A minibinder against elongation factor 1-beta from Korarchaeum cryptofilum

The starting design is an 88-residue minibinder that lays its second and third helices against elongation factor 1-beta from Korarchaeum cryptofilum. All structures and outcomes here come from computational prediction, and real binding may differ.

Target sequence: MIAMARILAIYRVLLDGSISSDEAIQRIRKELEDKGFKLEGYDENPIGFGIVALNLKITAPEEDGITDAISSVLEELEGVSSVELDMVSRVG

Starting design: SEYLNLYASEDNRKELYELADEVRELTDQLAALAGDDELLQIIVEVMRNFYKKVLRKIPKVTVGQYESKKTQHQKIRELLKKARAEAQ

Structure prediction before any mutation:
């Protein structure tokens, strides 16, 4: 089996409060999986008034434009206000 | 059901546009009260993003999604009312 290079990326996602953070996470995990990406872990930081910031640890195959592809998946999800890439590194 | 996957009616889409405009109005009211309050400024930015995203998505809202979208607007309205009360 040929091993493919992967990246680990940390995204900061701001939710707008229109859906629960639990539902947002379920949708994030599903949509990432559908694209061959993986949510390795996350943290929640309540901002106030039902608005929540998420820190998402995501792995994906290393390809041109991979961080933009991940951002696009996240930005289109219901309840997501903003997406910011904080860090990306090669894994393995 | 296949019916639930059809696009929402013109009347239902019109209602969603009216609800979105209400969110915009409430957001503008909050922005006028926010001053230098960092939390209120974040809320205003978040709700302006919600408004832009909703406008883009209304044409593709389905019959099955329509009631859920109305519920989401109710949640946003209550959030904005609470934030406005805090700002006063």
């Amino acid at each position: 089996m040929i091993a493919m290079a992967r990246i680990l990326a940390i995204y900061r996602v701001l939710l707008d409060g229109s859906i629960s953070s639990d539902e947002a996470i379920q949708r994030i995990r599903k949509e990432l999986e559908d694209k061959g990406f993986k949510l390795e872990g996350y943290d929640e930081n309540p901002i106030g008034f039902g608005i929540v910031a998420l820190n998402l640890k995501i792995t994906a195959p290393e390809e041109d434009g991979i961080t933009d592809a991940i951002s696009s998946v996240l930005e289109e999800l219901e309840g997501v206000s903003s997406v910011e890439l904080d860090m990306v590194s090669r894994v393995g | 059901s296949e019916y639930l996957n059809l696009y929402a009616s013109e009347d239902n889409r019109k209602e969603l546009y009216e609800l979105a405009d209400e969110v915009r109005e409430l957001t503008d009211q909050l922005a006028a009260l926010a001053g230098d309050d960092e939390l209120l400024q974040i809320i205003v930015e978040v709700m302006r993003n919600f408004y832009k995203k909703v406008l883009r998505k209304i044409p593709k809202v389905t019959v099955g999604q329509y009631e859920s979208k109305k519920t989401q607007h109710q949640k946003i309205r209550e959030l904005l009312k609470k934030a406005r009360a805090e700002a006063q």

One end of the interface is hydrophobic. Binder residues Leu39, Ile43, Leu79, Lys82, Ala83 and Glu86 surround Phe49, on a loop of the target, while binder Ile42 and Val46 rest on nearby strands. The other end is polar. There binder Asn49, Lys53 and Lys57 hydrogen-bond to the target backbone between Glu75 and Ser81, and binder Lys69 pairs with target Glu78. In between, binder Phe50, Gln72 and Ile76 gather around the target's Ser18. All mutations are in the binder.

Trial 1 combines I43L and I76N, and ranks far worse than the starting design. Binder Ile43, in helix 2, lies against target Phe49 and Ile51, and Ile76, in helix 3, against target Ser18. With both changed, the binder has no reliable placement. The altered branching at 43 or the polar amide at 76 could be responsible, and neither is kept.

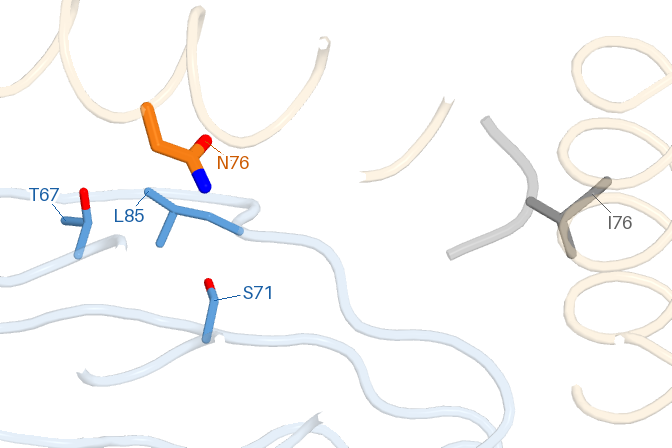
I76N near target Thr67, Ser71 and Leu85, with the old binder laid onto the new pose, the old side chain in gray, the new one in orange and target residues in blue. These views use one predicted model apiece and draw its polar contacts as dashes; a bond that most other predictions lack is treated as absent in the text.

Trial 2, I43V, comes out ahead in the prediction. Valine is a carbon shorter than isoleucine but still reaches target Phe49 and Ile51. Binder Leu40 now meets that phenylalanine too, and binder Leu79 reaches target Gly17, so the smaller side chain may let its neighbors settle closer in this design. The variant becomes the best design so far.

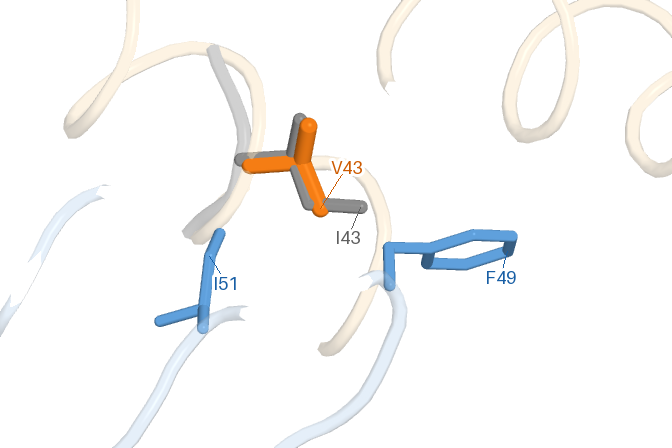
I43V with target Phe49 and Ile51.

Trial 3 makes K69F, which probably ranks worse. The helix 3 lysine forms a salt bridge with target Glu78, whereas phenylalanine only grazes it and cannot balance its charge. Binder Ser68 picks up a hydrogen bond to the glutamate, but this and other shifts apparently do not compensate. Lys69 stays.

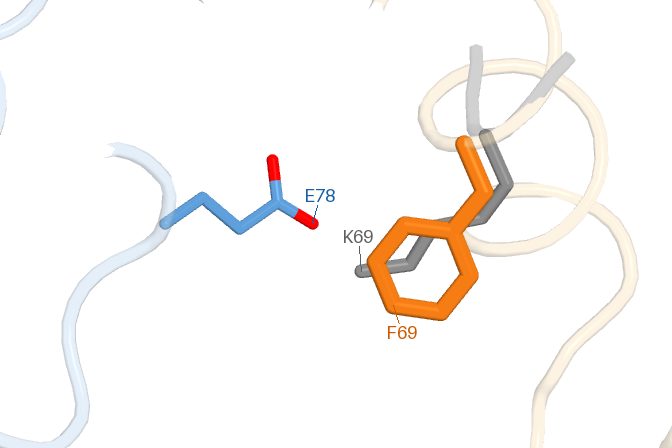
K69F with target Glu78.

Trial 4 pairs Q72Y with K75N and falls far behind in the prediction. In helix 3, binder Gln72 rests on target Ser18 and Ile19, and Lys75 skims the same loop. The variant cannot be placed with confidence, so no new contacts show whether the bulky ring or the lost lysine matters more. Both mutations are dropped.

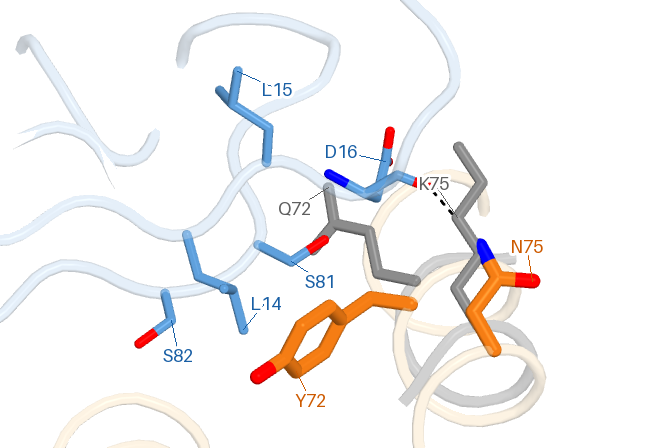
Q72Y and K75N near target Leu14, Leu15, Asp16, Ser81 and Ser82, with the old binder laid onto the new pose.

Trial 5, A83Y, is predicted to weaken binding greatly. The methyl group of binder Ala83, in helix 3, sits directly against target Phe49, and with tyrosine there the predicted arrangement becomes uncertain. A likely reading is that alanine leaves room for the target's ring and tyrosine fills it. Alanine is retained.

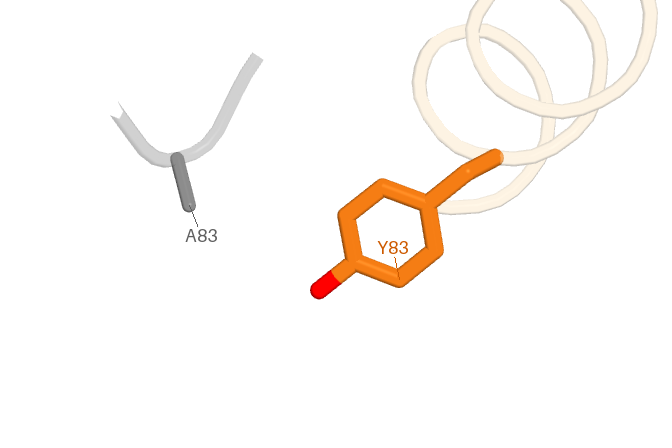
A83Y with the old binder laid onto the new pose and no target residue close enough to draw.

In trial 6, M47A ranks about level with the best design so far. Binder Met47, in helix 2, only brushes target Asp16 and Ile51, and alanine makes no lasting contact. Binder Leu79 meanwhile trades target Gly17 for Ile51. The methionine seems to contribute little, but removing it brings no gain and it stays.

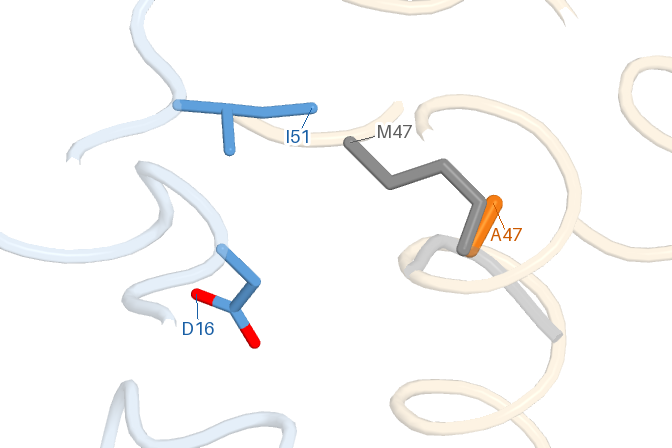
M47A with target Asp16 and Ile51.

Trial 7 brings together N49Y and I76E, and the pair ranks far worse. Beforehand, binder Asn49 in helix 2 hydrogen-bonds to target Ser81, and binder Ile76 covers target Ser18. Afterward no dependable complex emerges. Tyrosine may be too large to keep the hydrogen bond, and glutamate may bring a charge too near target Asp16, but the effects cannot be separated. Neither is carried forward.

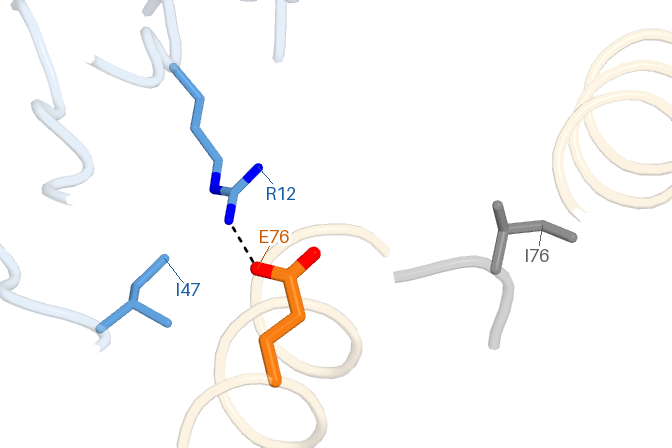
I76E near target Arg12 and Ile47, with the old binder laid onto the new pose.

Trial 8, F50R, comes out far behind in the prediction. Binder Phe50, in helix 2, makes only light contact with target Asp16 and Ser18, yet arginine leaves the binder's position in doubt. Those contacts do not explain so large an effect. The ring may support the binder's own helix packing, where a charge would be poorly tolerated, and it is kept.

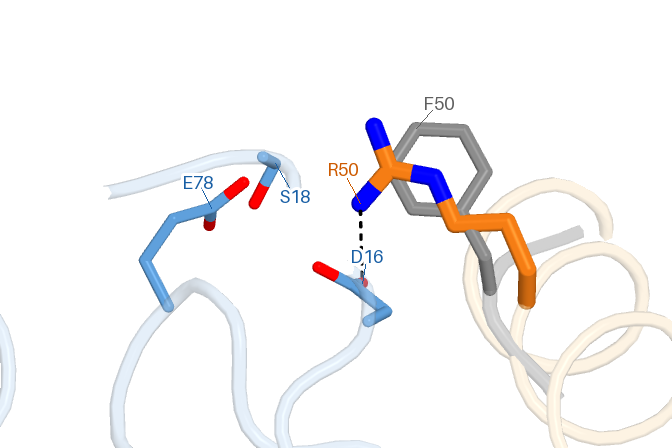
F50R with target Asp16, Ser18 and Glu78.

Trial 9 combines K57R with E86Y and is predicted to strengthen binding. In helix 2, Arg57 keeps the lysine's hydrogen bond to the backbone of target Glu76. In helix 3, Tyr86 lies against target Phe49 as the glutamate did. An aromatic ring is plausibly a better neighbor for phenylalanine than an acid, and arginine offers more hydrogen-bond donors, but neither mutation is tested alone. Both join I43V in the best design so far.

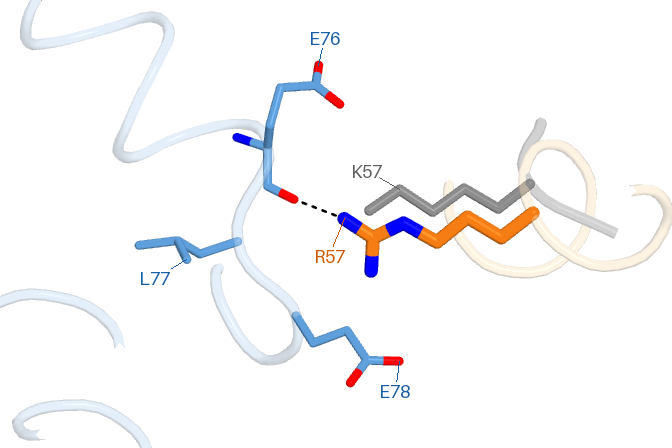
K57R with target Glu76, Leu77 and Glu78.

Trial 10, I42M with R57Y, leaves the ranking essentially unchanged. Binder Ile42, in helix 2, touches target Ile47, and the longer methionine extends to target Leu14 and Ile51 as well. Tyrosine at 57 gives up the hydrogen bond to target Glu76 and finds no stable partner. A gain may offset a loss, or both may be minor. The pair is not adopted.

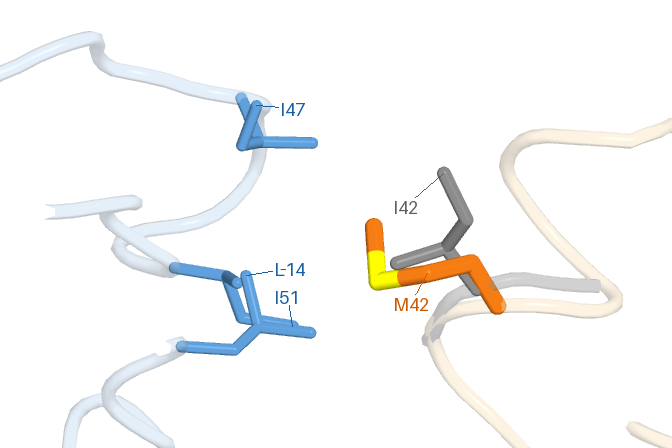
I42M with target Leu14, Ile47 and Ile51.

Trial 11 makes K69N and K82L, with no clear change in the prediction. Binder Asn69 loses the salt bridge to target Glu78, while Leu82, further along helix 3, takes over the lysine's contact with target Phe49. Binder Arg57 now forms its own salt bridge with Glu78, which may cover the loss. Both lysines remain in the best design so far.

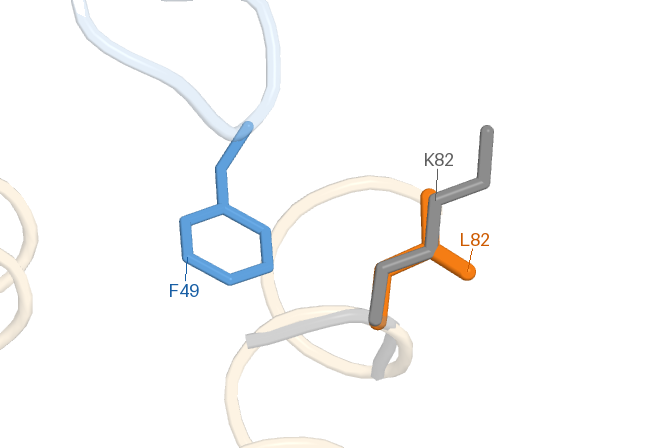
K82L with target Phe49.

In trial 12, A83W ranks far worse. Where alanine fits against target Phe49, tryptophan makes only glancing contact with it and with target Asp16, and the whole binder shifts. Binder Leu39 leaves target Ile47 and Phe49, and binder Lys53 loses its hydrogen bond to target Glu75. Other hydrophobic contacts form, but together with A83Y this suggests that position 83 has no room for a large ring. The mutation is discarded.

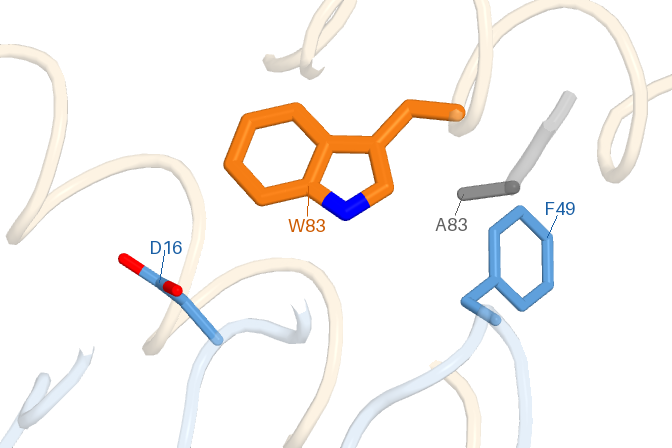
A83W near target Asp16 and Phe49, with the old binder laid onto the new pose.

Trial 13, L39Q, is predicted to weaken binding. Binder Leu39, in helix 2, covers target Ile47 and Phe49. Glutamine still touches the phenylalanine but exchanges the nonpolar contact with Ile47 for a hydrogen bond to its backbone. On this greasy patch the new bond seems to be worth less than the hydrophobic cover it replaces, and leucine stays.

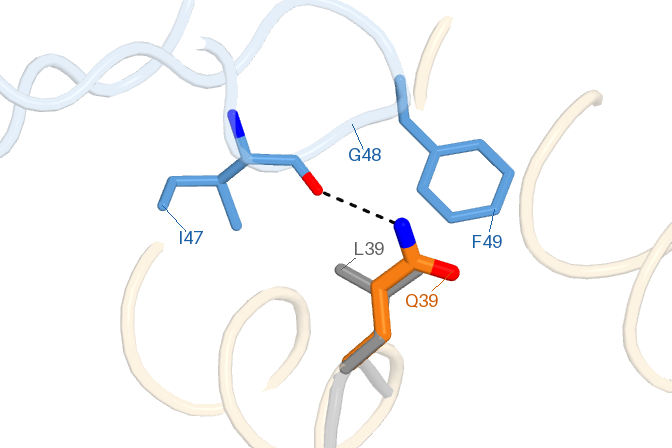
L39Q with target Ile47, Gly48 and Phe49.

Trial 14 introduces K82W and roughly ties with the best design so far. Tryptophan leans on target Phe49 as lysine does, and binder Leu40 regains contact with that ring. Unlike its neighbor 83, position 82 accepts a large side chain, perhaps because extra bulk can point toward solvent. The mutation is not kept.

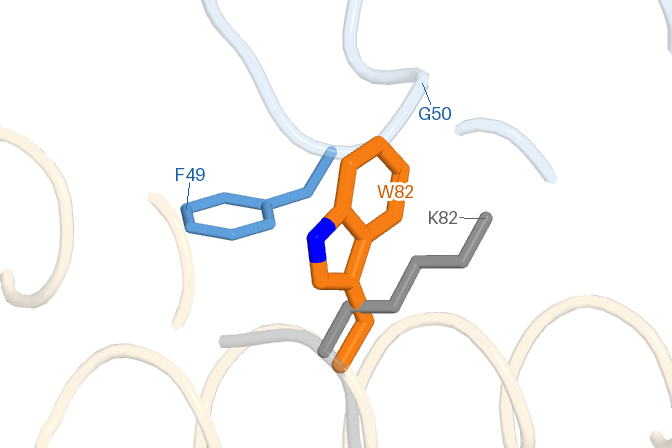
K82W with target Phe49 and Gly50.

Trial 15 pairs R57K with Q72Y and probably comes out behind in the prediction. Lysine preserves the hydrogen bond to the backbone of target Glu76. Binder Tyr72 keeps the glutamine's contacts with target Ser18 and Ile19, and adds contact with target Glu78 and a hydrogen bond to target Arg27. Binder Asn49, however, loses its bond to the backbone of target Ser81. The added contacts bring no evident benefit, and both mutations are set aside.

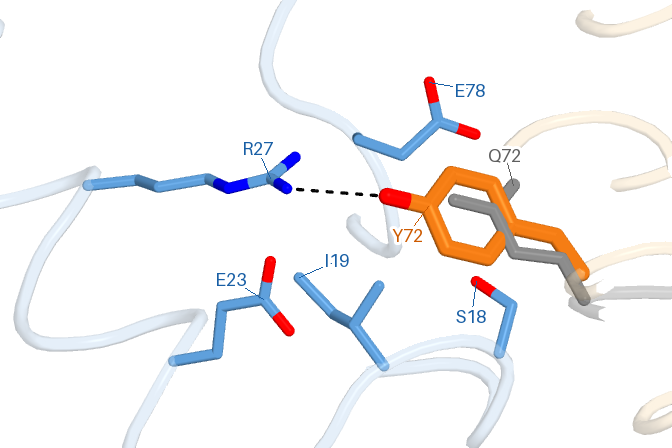
Q72Y with target Ser18, Ile19, Glu23, Arg27 and Glu78.

Trial 16, L79N, ranks slightly better. Binder Leu79, in helix 3, lies against target Phe49 and Ile51. Asparagine gives up Ile51 but stays against Phe49 and hydrogen-bonds to its backbone. Elsewhere binder Ile76 gains target Asp16, and binder Ile42 loses target Ile47. Loops often leave backbone groups available, and a short amide may be well placed to satisfy one here. L79N is added to the best design so far.

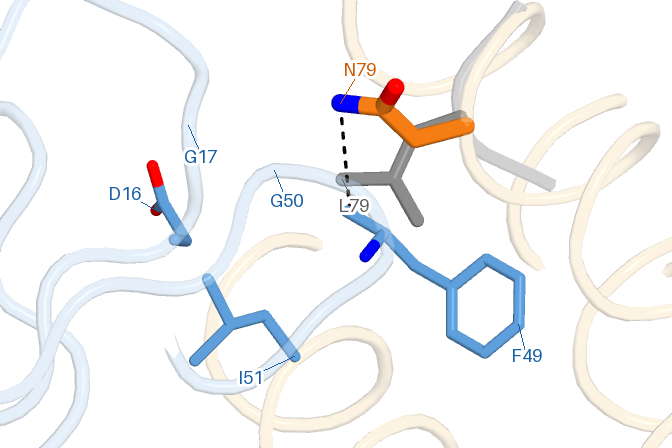
L79N with target Asp16, Gly17, Phe49, Gly50 and Ile51.

In trial 17, R57F makes little difference to the prediction. Binder Arg57 hydrogen-bonds to the backbone of target Glu76 and lies along target Glu78, while phenylalanine hardly reaches either. Those contacts therefore appear dispensable, which hints, without proving it, that E86Y mattered more in trial 9. Arginine is retained.

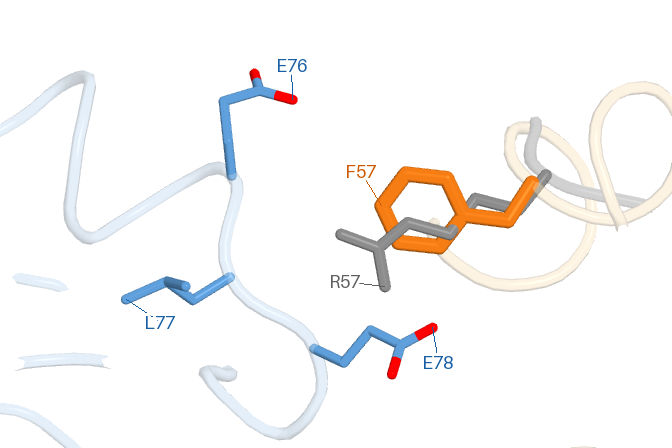
R57F with target Glu76, Leu77 and Glu78.

Trial 18, R56H, ranks about the same as the best design so far. Binder Arg56, in helix 2, has only a faint contact with target Glu76, and histidine has none that persists. This fits a position at the rim of the interface, and the mutation is not taken up.

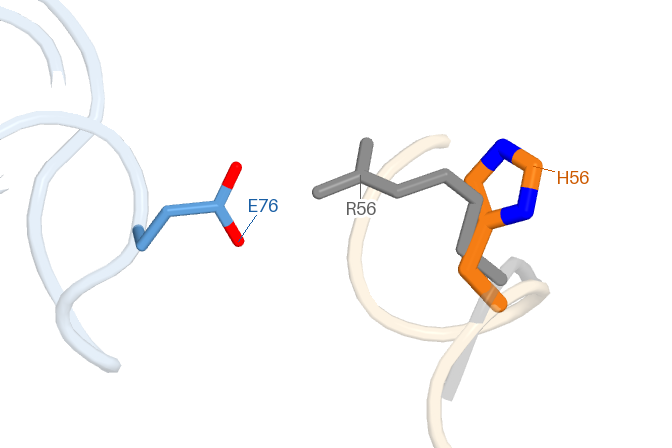
R56H with target Glu76.

Trial 19 makes V43I, restoring the starting residue, and comes out even in the prediction. Both side chains touch target Phe49 and Ile51, although with isoleucine binder Asn49 and Lys53 lose their backbone hydrogen bonds to target Ser81 and Leu77, respectively. The contacts do not explain why valine helps in trial 2 and not here, but its advantage may depend on the surrounding residues. Valine stays.

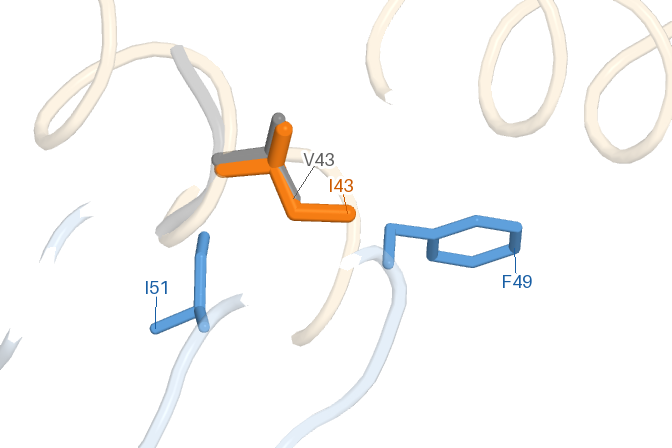
V43I with target Phe49 and Ile51.

The best design overall is that of trial 16, carrying I43V, K57R, L79N and E86Y. It ranks far better than the starting design, and its interface is predicted with confidence.

Final design: SEYLNLYASEDNRKELYELADEVRELTDQLAALAGDDELLQIVVEVMRNFYKKVLRRIPKVTVGQYESKKTQHQKIRENLKKARAYAQ

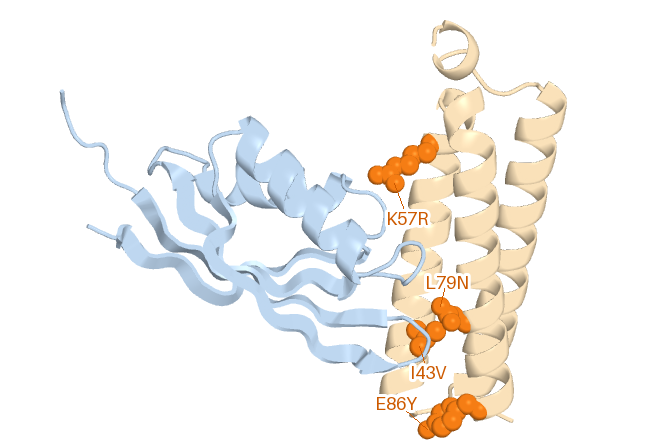
The whole final complex, with the target in pale blue, the binder in pale orange and the side chains that differ from the start as orange spheres.

The predictions favor a binder that encloses the target's Phe49 without crowding it. That means hydrophobic leucine at binder position 39, valine or isoleucine at 43, and a side chain as small as alanine at 83. Asparagine at 79, within reach of the loop backbone, is slightly preferred to leucine. Tyrosine at 86 completes the enclosure, though its benefit is seen only together with K57R.

Around the target's Ser18, the favored designs keep binder Phe50, Gln72 and Ile76, the latter two tested only in paired mutations. At the polar end they keep binder Asn49 and Lys53 as hydrogen-bond partners for the target backbone, and a positive charge near target Glu78 probably helps. Binder Val46 and Lys53 are never varied, so their importance rests on contacts alone, while positions 47, 56, 57 and 82 tolerate the replacements tried.

The predictions argue most strongly against large rings at binder position 83 and arginine at 50, and plainly against glutamine at 39. Polar or acidic residues at 76 and tyrosine at 49 or 72 also deserve caution, since they appear only in pairs that rank far worse or probably worse.